# Shaping a nanobody against a cyanobacterial PH domain-containing protein

How do you grip a surface where greasy side chains sit right beside charged ones? Covering the former releases water favorably, while covering the latter strips away water that they would rather keep. That is the problem posed by our target, a PH domain-containing protein from Cyanobacteriota, at a site whose helices and loops mix aromatic rings with carboxylates and lysines.

Here is the target, possibly a single domain of the full protein: MPTNEERYRKWVNHVRNRIAEEPRQKAWVIEKECWKLIDLAIDPICSDEKVKRMLTLILDDSDMQLLEELSPFDEGDISQASLLVRKVKTRLISDLQG

And here is our starting binder, a nanobody of 121 residues: QVQLQESGGGLVQAGGSLRLSCTYSGQGYSPLPTGWFRQAPGKERETVATISWDGSRIQYADAVKGRFTISRDNAKDTVYLEMNSLKPEDTAVYYCASRSIGRDGDLSLNWGQGTQVTVSS

Here is the predicted structure of the unmutated complex.
Amino acid sequence: MPTNEERYRKWVNHVRNRIAEEPRQKAWVIEKECWKLIDLAIDPICSDEKVKRMLTLILDDSDMQLLEELSPFDEGDISQASLLVRKVKTRLISDLQG
Amino acid sequence: QVQLQESGGGLVQAGGSLRLSCTYSGQGYSPLPTGWFRQAPGKERETVATISWDGSRIQYADAVKGRFTISRDNAKDTVYLEMNSLKPEDTAVYYCASRSIGRDGDLSLNWGQGTQVTVSS
Repeated sequence: MPTNEERYRKWVNHVRNRIAEEPRQKAWVIEKECWKLIDLAIDPICSDEKVKRMLTLILDDSDMQLLEELSPFDEGDISQASLLVRKVKTRLISDLQG
Repeated sequence: QVQLQESGGGLVQAGGSLRLSCTYSGQGYSPLPTGWFRQAPGKERETVATISWDGSRIQYADAVKGRFTISRDNAKDTVYLEMNSLKPEDTAVYYCASRSIGRDGDLSLNWGQGTQVTVSS
């Protein structure tokens, strides 16, 4: 079973490959990939537990608690989810440079 | 502007089948999770099925499990709901909704206008 760190590294490499496919669209690719990841963790019936565990590398306990309360189809929840996406994006951008 | 257009609704006998389509259009936006919802007269809108952006996560309401199938074709910007073994209880207006993201990070949650499904006994 891959560790959370191994899953995260694979995800970073996935994003790197997506950027290489659309190099003039880097900021948009990053935004889309971060939202895709958060959306998989918000699943209103069955969340992706592997994605949630991986997110603990980035998000603190209060962030993870907020994540448990969100729905992808609730208008008010979208603005709260963007705060979590910002944290994921900040970490991803740092690791893409390293 | 992002727009969702449902199609495929209609009148069908109990035991029959229908296929609903939800086509997304919105220059500069990418659709992410998409769902089908329904509302019968005098009832609250309820979730029927949802699908993640890549199709890897799918969920169904208990009342439709085994009878309905949600799928998506991202090349056509379309999400489908195949409804089999229809019952009069499935009569409702069916709506699709999609979350989408724009090039500048703008988020949009959009609903279609709905398509009527009527199942006669």

Residues are numbered sequentially along each chain, not by an antibody convention. Every structure and binding effect here is computed, and none is measured.

At the start, the binder's CDR1 lies against target W28, W35, K36 and D39. CDR2 reaches the target loop from D43 to D48, while CDR3 spreads from target Q25 across W35 to the stretch from P72 to I78. Each design is made from the best one so far, which we call the parent, and is compared with it.

Design 1. G105->Y, in CDR3, is likely a setback for predicted binding. The glycine only grazes target E31, and with tyrosine there the binder cannot be placed reliably. The loop may need glycine's flexibility, or may lack room for a ring. We keep the parent.

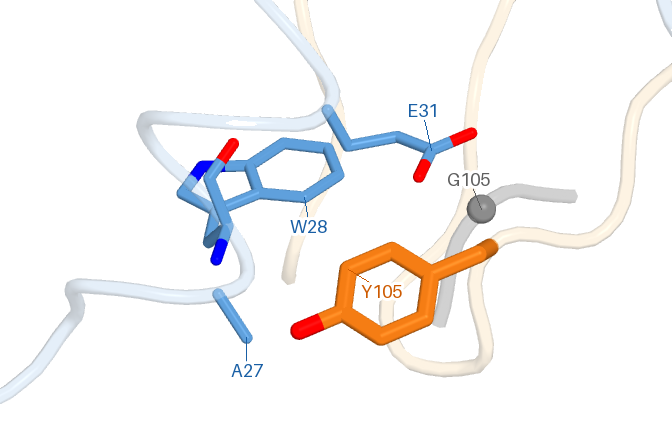
G105->Y near target A27, W28 and E31, with the old side chain in gray, the new one in orange and target residues in blue. Dashes in these pictures mark polar contacts in a single prediction; some don't hold up in repeat predictions, and the text doesn't count them.

Design 2. L32->D in CDR1 and L109->F in CDR3 leave the modelled hold on the target looser than the parent's. Binder L32 rests on target W35 and K36, and binder L109 on target F73, D74, E75 and I78. The variant yields no dependable structure. Aspartate seems a poor partner for an indole ring, and phenylalanine may fit badly, but we cannot separate the two effects.

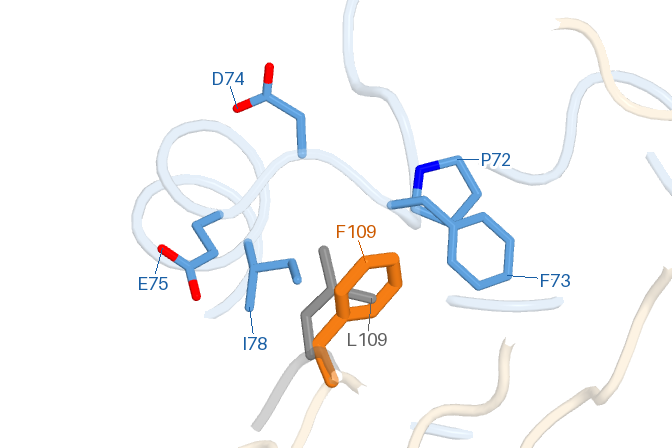
L109->F beside target P72, F73, D74, E75 and I78.

Design 3. S30->F, W53->L and R99->K, one in each CDR, are together predicted to be affinity-reducing. In the parent, S30 meets target W28 and W53 meets target K36. Binder R99 lies against target W35, P72 and I78, forms a salt bridge with D39 and hydrogen-bonds to the backbone of P72. Lysine keeps the charge but lacks arginine's flat array of donors. That might matter, although the variant's placement is too uncertain to say.

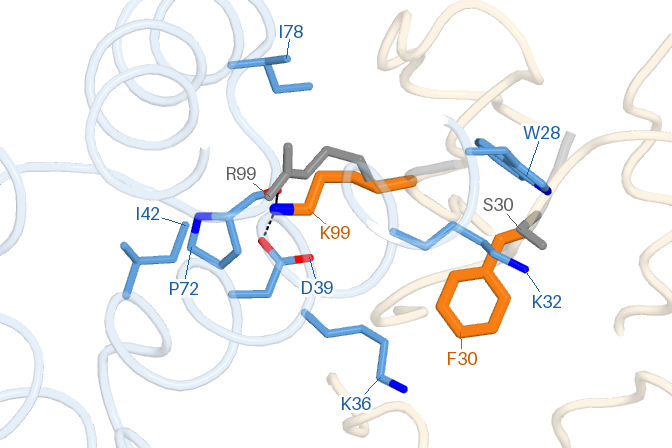
R99->K and S30->F among target W28, K32, K36, D39, I42, P72 and I78.

Design 4. From what the model says, G28->I in CDR1 with L109->K in CDR3 likely diminishes binding. Binder G28 hardly reaches target W28, whereas binder L109 covers the patch around target F73 and I78. You might expect lysine to suit the target's neighboring D74 and E75, yet no convincing complex emerges. Losing leucine's nonpolar surface could be the cost, as could stiffening CDR1.

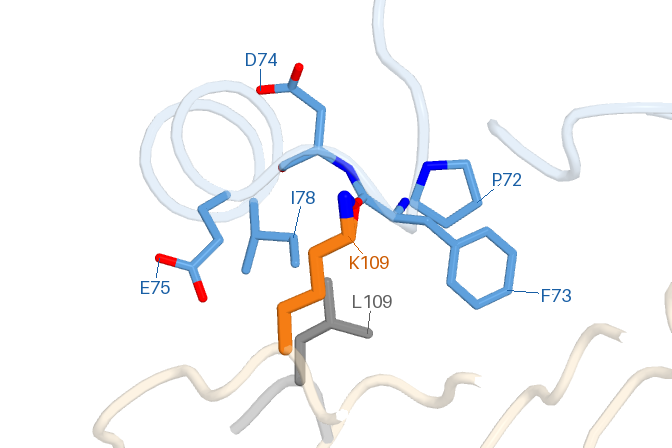
L109->K beside target P72, F73, D74, E75 and I78.

Design 5. In the variant with P33->L in CDR1 and R57->Q in CDR2, predicted recognition of the target is improved over the parent. Proline touches only target D39, while leucine also reaches P72 and F73. Meanwhile, glutamine keeps arginine's contact with target L40 but gives up the salt bridge to D48 and the hydrogen bonds to the backbone of C46 and S47. Target F73 also trades binder T50 for binder A97. Plausibly the added nonpolar packing outweighs the lost polar bonds, though neither mutation is tested alone. This becomes the parent.

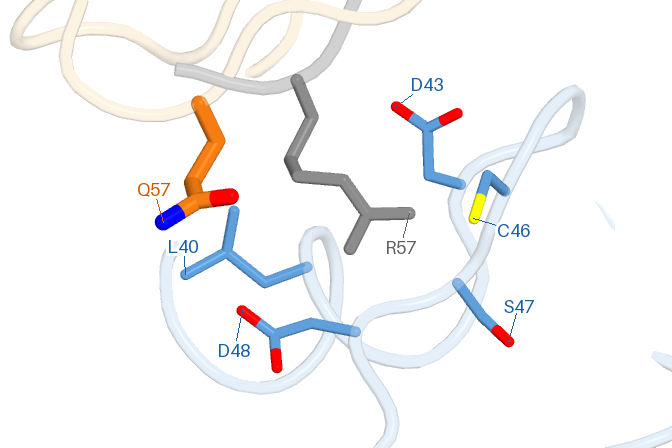
R57->Q near target L40, D43, C46, S47 and D48.

Design 6. For S30->K in CDR1 with W53->H in CDR2, the computed binding outlook is likely negative. The old residues touch target W28 and K36 respectively, and the new ones cannot be located with confidence. Added positive charge near the target's K32 and K36 may be unwelcome, but that is conjecture. Neither mutation is kept.

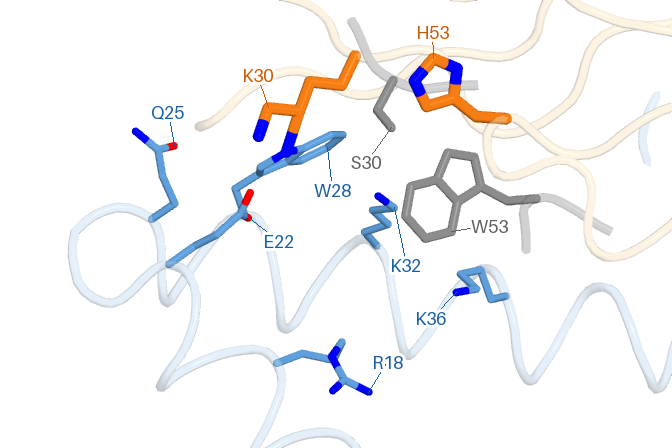
S30->K and W53->H with target R18, E22, Q25, W28, K32 and K36.

Design 7. W53->Y in CDR2 with R103->K in CDR3 is likely a wash for predicted affinity. Tyrosine leans on target K36 as tryptophan does, and lysine takes over arginine's contact with target W28. Binder Q59 picks up contact with target D43, and the backbone of binder I101 gains a hydrogen bond to target W28, with no net benefit. These conservative swaps appear to do the same jobs, and the parent stays.

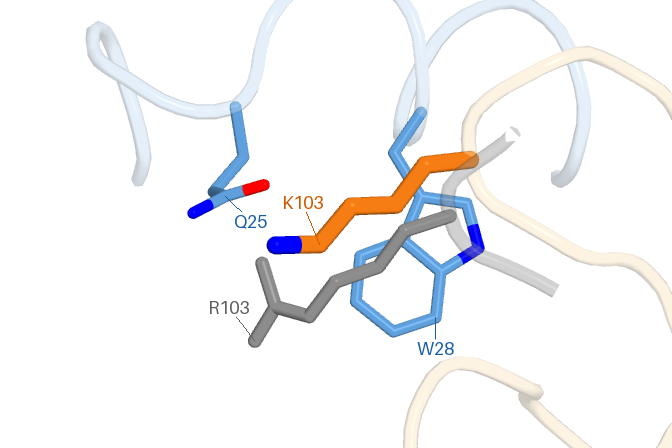
R103->K beside target Q25 and W28.

Design 8. S30->T in CDR1, with R99->T and L107->Y in CDR3, leaves the modelled hold far tighter than the parent's. Watch target D39. It loses its salt bridge to binder R99, but both T99 and Y107 now hydrogen-bond to it and pack against it. The tyrosine also preserves leucine's contacts with target W35 and I78, while binder T30 only skims target W28 and K32. Elsewhere, binder T50 regains target F73 and binder R103 forms a salt bridge with target E22, as binder W53 and L109 let go of target K36 and I78 respectively. One reading is that shrinking residue 99 makes room for a ring that combines packing with hydrogen bonding. The credit belongs to the set, and all three mutations go forward.

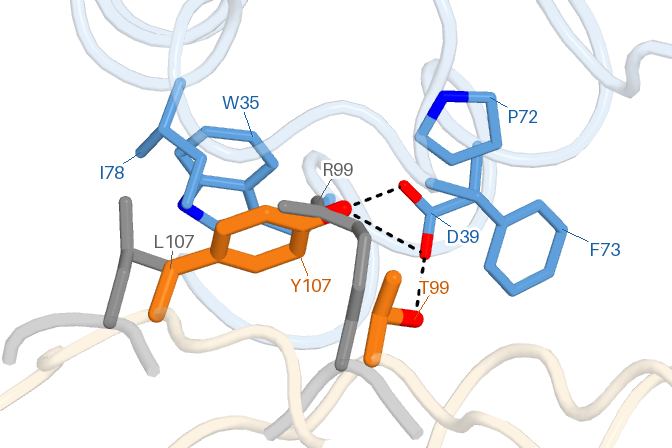
R99->T and L107->Y among target W35, D39, P72, F73 and I78.

Design 9. I101->W and G105->N, both in CDR3, are computed to be affinity-reducing. Tryptophan keeps isoleucine's contacts with target E31, K32 and W35 and adds W28, while residue 105 goes from brushing target E31 to brushing W28. Binder R103, however, loses both target W28 and its salt bridge to E22. The large ring may be displacing a neighbor, so a new contact need not be a net gain. We keep the parent.

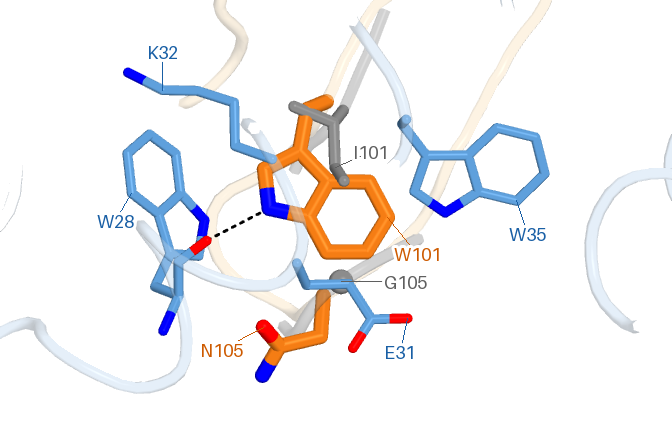
I101->W and G105->N beside target W28, E31, K32 and W35.

Design 10. From what the model says, L32->P in CDR1 likely diminishes binding a great deal. The leucine sits against target W35 and K36, and with proline the binder finds no clear position. Here a single mutation is responsible. Proline shortens the side chain's reach and constrains the backbone, and either could explain the loss.

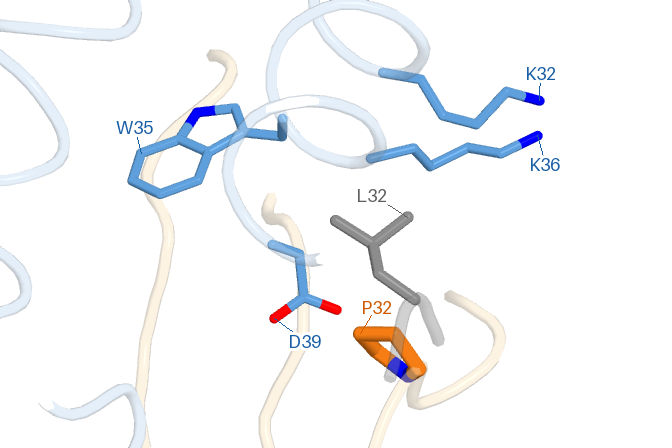
L32->P near target K32, W35, K36 and D39.

Design 11. In the variant with L33->Y, T50->S and L109->T, one in each CDR, predicted recognition is far poorer than in the parent. All three original residues touch target F73. Binder L33 also meets target D39, D43 and P72, binder T50 hydrogen-bonds to target D43, and binder L109 lies along target D74 and E75. We have no trustworthy structure afterward, but enlarging one side chain while trimming two probably spoils the fit around that phenylalanine.

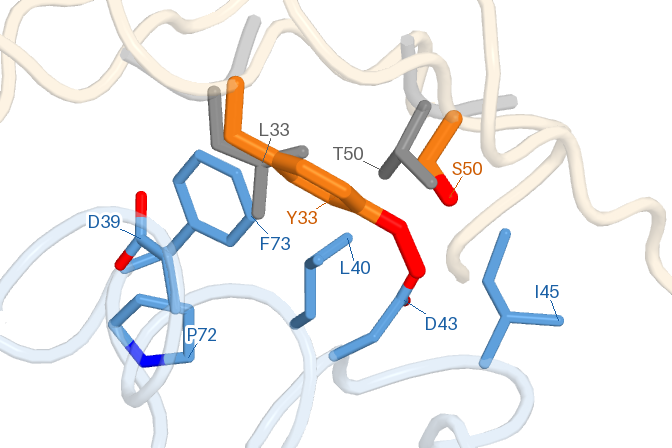
L33->Y and T50->S among target D39, L40, D43, I45, P72 and F73.

Design 12. For G35->K in CDR1 with I101->H in CDR3, the computed binding outlook is strongly negative. Binder G35 sits at the very edge of contact with target F73, so lysine may crowd that ring and bury a charge. Histidine puts a polar ring where binder I101 covers target E31, K32 and W35. The variant's arrangement is unresolved, so either mutation could be at fault.

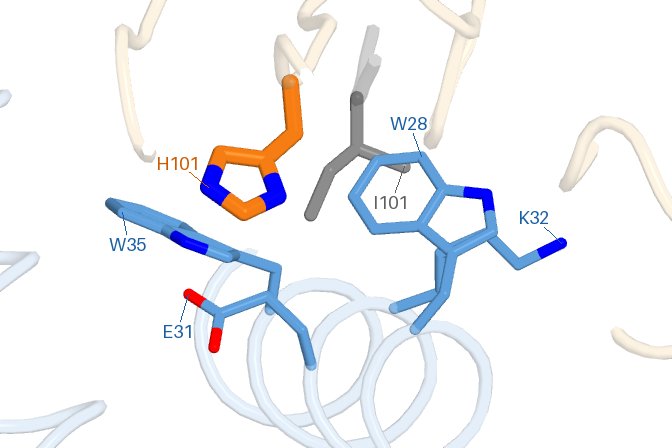
I101->H beside target W28, E31, K32 and W35.

Design 13. L33->F, alone in CDR1, is likely a major setback for predicted binding. Leucine nestles among target D39, D43, P72 and F73, whereas phenylalanine gives no reliable complex. Being hydrophobic is evidently not enough. Taken with the earlier proline and tyrosine, this suggests a space that suits a branched, medium-sized side chain better than a rigid aromatic one.

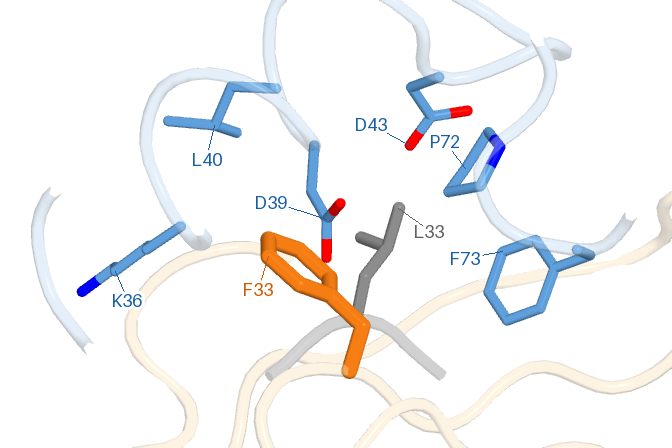
L33->F among target K36, D39, L40, D43, P72 and F73.

Design 14. W53->S, in CDR2, leaves the modelled hold tighter than the parent's. By now the tryptophan has no consistent contact with the target, and serine only just reaches target K36, so the contacts do not explain the gain. Perhaps removing an idle, bulky group lets the loop settle. This becomes the parent.

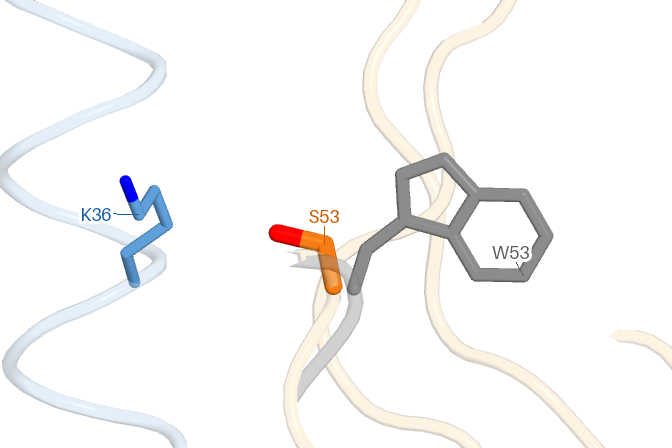
W53->S near target K36.

Design 15. T99->L with R103->S, both in CDR3, is predicted to be sharply affinity-reducing. Binder T99 hydrogen-bonds to target D39 and touches P72, while binder R103 lies on target W28. The variant cannot be positioned with any certainty. Leucine has no hydroxyl to offer the carboxylate and serine lacks arginine's reach, so both may contribute. The parent stays.

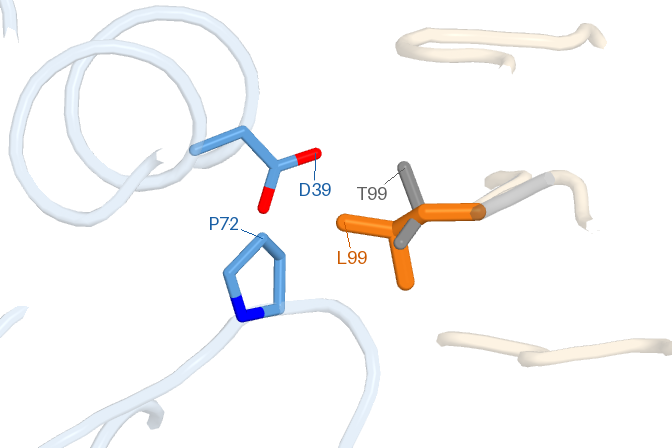
T99->L near target D39 and P72, with the variant laid onto the parent's pose.

Design 16. From what the model says, G102->P with Y107->Q, both in CDR3, likely diminishes binding severely. Proline retains the hydrogen bond from the binder's backbone to target W28. Glutamine still hydrogen-bonds to target D39 and touches W35, but loses tyrosine's packing against D39 and I78. Since those hydrogen bonds survive, the ring's bulk appears to matter, although strain from proline could also be to blame.

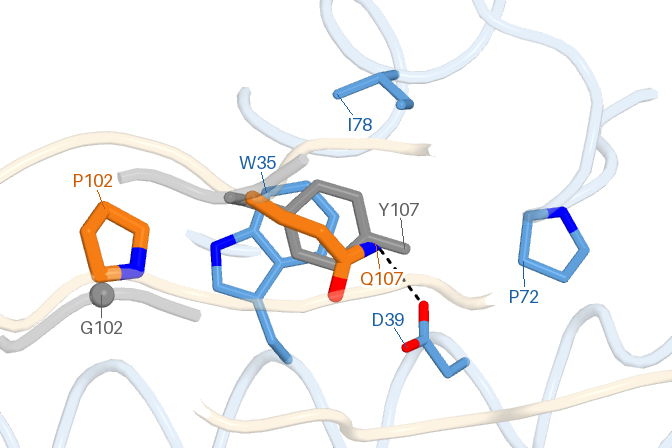
Y107->Q and G102->P with target W35, D39, P72 and I78.

The best overall is design 14, which is predicted to bind far better than the start and has a confidently modelled interface. It carries S30->T, P33->L, W53->S, R57->Q, R99->T and L107->Y.

Here is its sequence: QVQLQESGGGLVQAGGSLRLSCTYSGQGYTPLLTGWFRQAPGKERETVATISSDGSQIQYADAVKGRFTISRDNAKDTVYLEMNSLKPEDTAVYYCASTSIGRDGDYSLNWGQGTQVTVSS

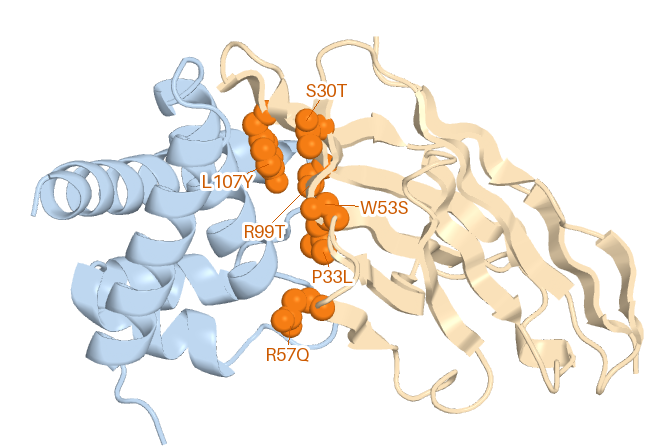
The whole final complex, with the target in pale blue, the binder in pale orange and the side chains that differ from the start as orange spheres.

So what does this target want? The predictions favor close packing around its aromatic rings. Target F73 is surrounded by binder L33, T50, A97 and L109, together with framework F37 and W111. Target W35 is covered by binder L32, I101 and Y107. The clearest evidence is for leucine at binder positions 32 and 33, where a lone proline or phenylalanine, respectively, is very costly.

At target D39, the predictions favor neutral hydrogen-bond donors that also pack: a small threonine at binder position 99 and an aromatic tyrosine at 107, though these are only ever changed alongside other residues. Toward the rim, they favor serine over tryptophan at binder position 53 in the final setting and accept glutamine at 57, while binder G102 and R103 stay against target W28.

What they disfavor is an aromatic ring at binder position 33 or 105, or proline at 32. Less certainly, because the evidence comes from combined mutations, they argue against new charges at binder positions 30, 32, 35 and 109, and against replacing I101 with a ring. For all the charge on this site, the favored binder meets it with fitted nonpolar side chains and well-placed hydroxyls.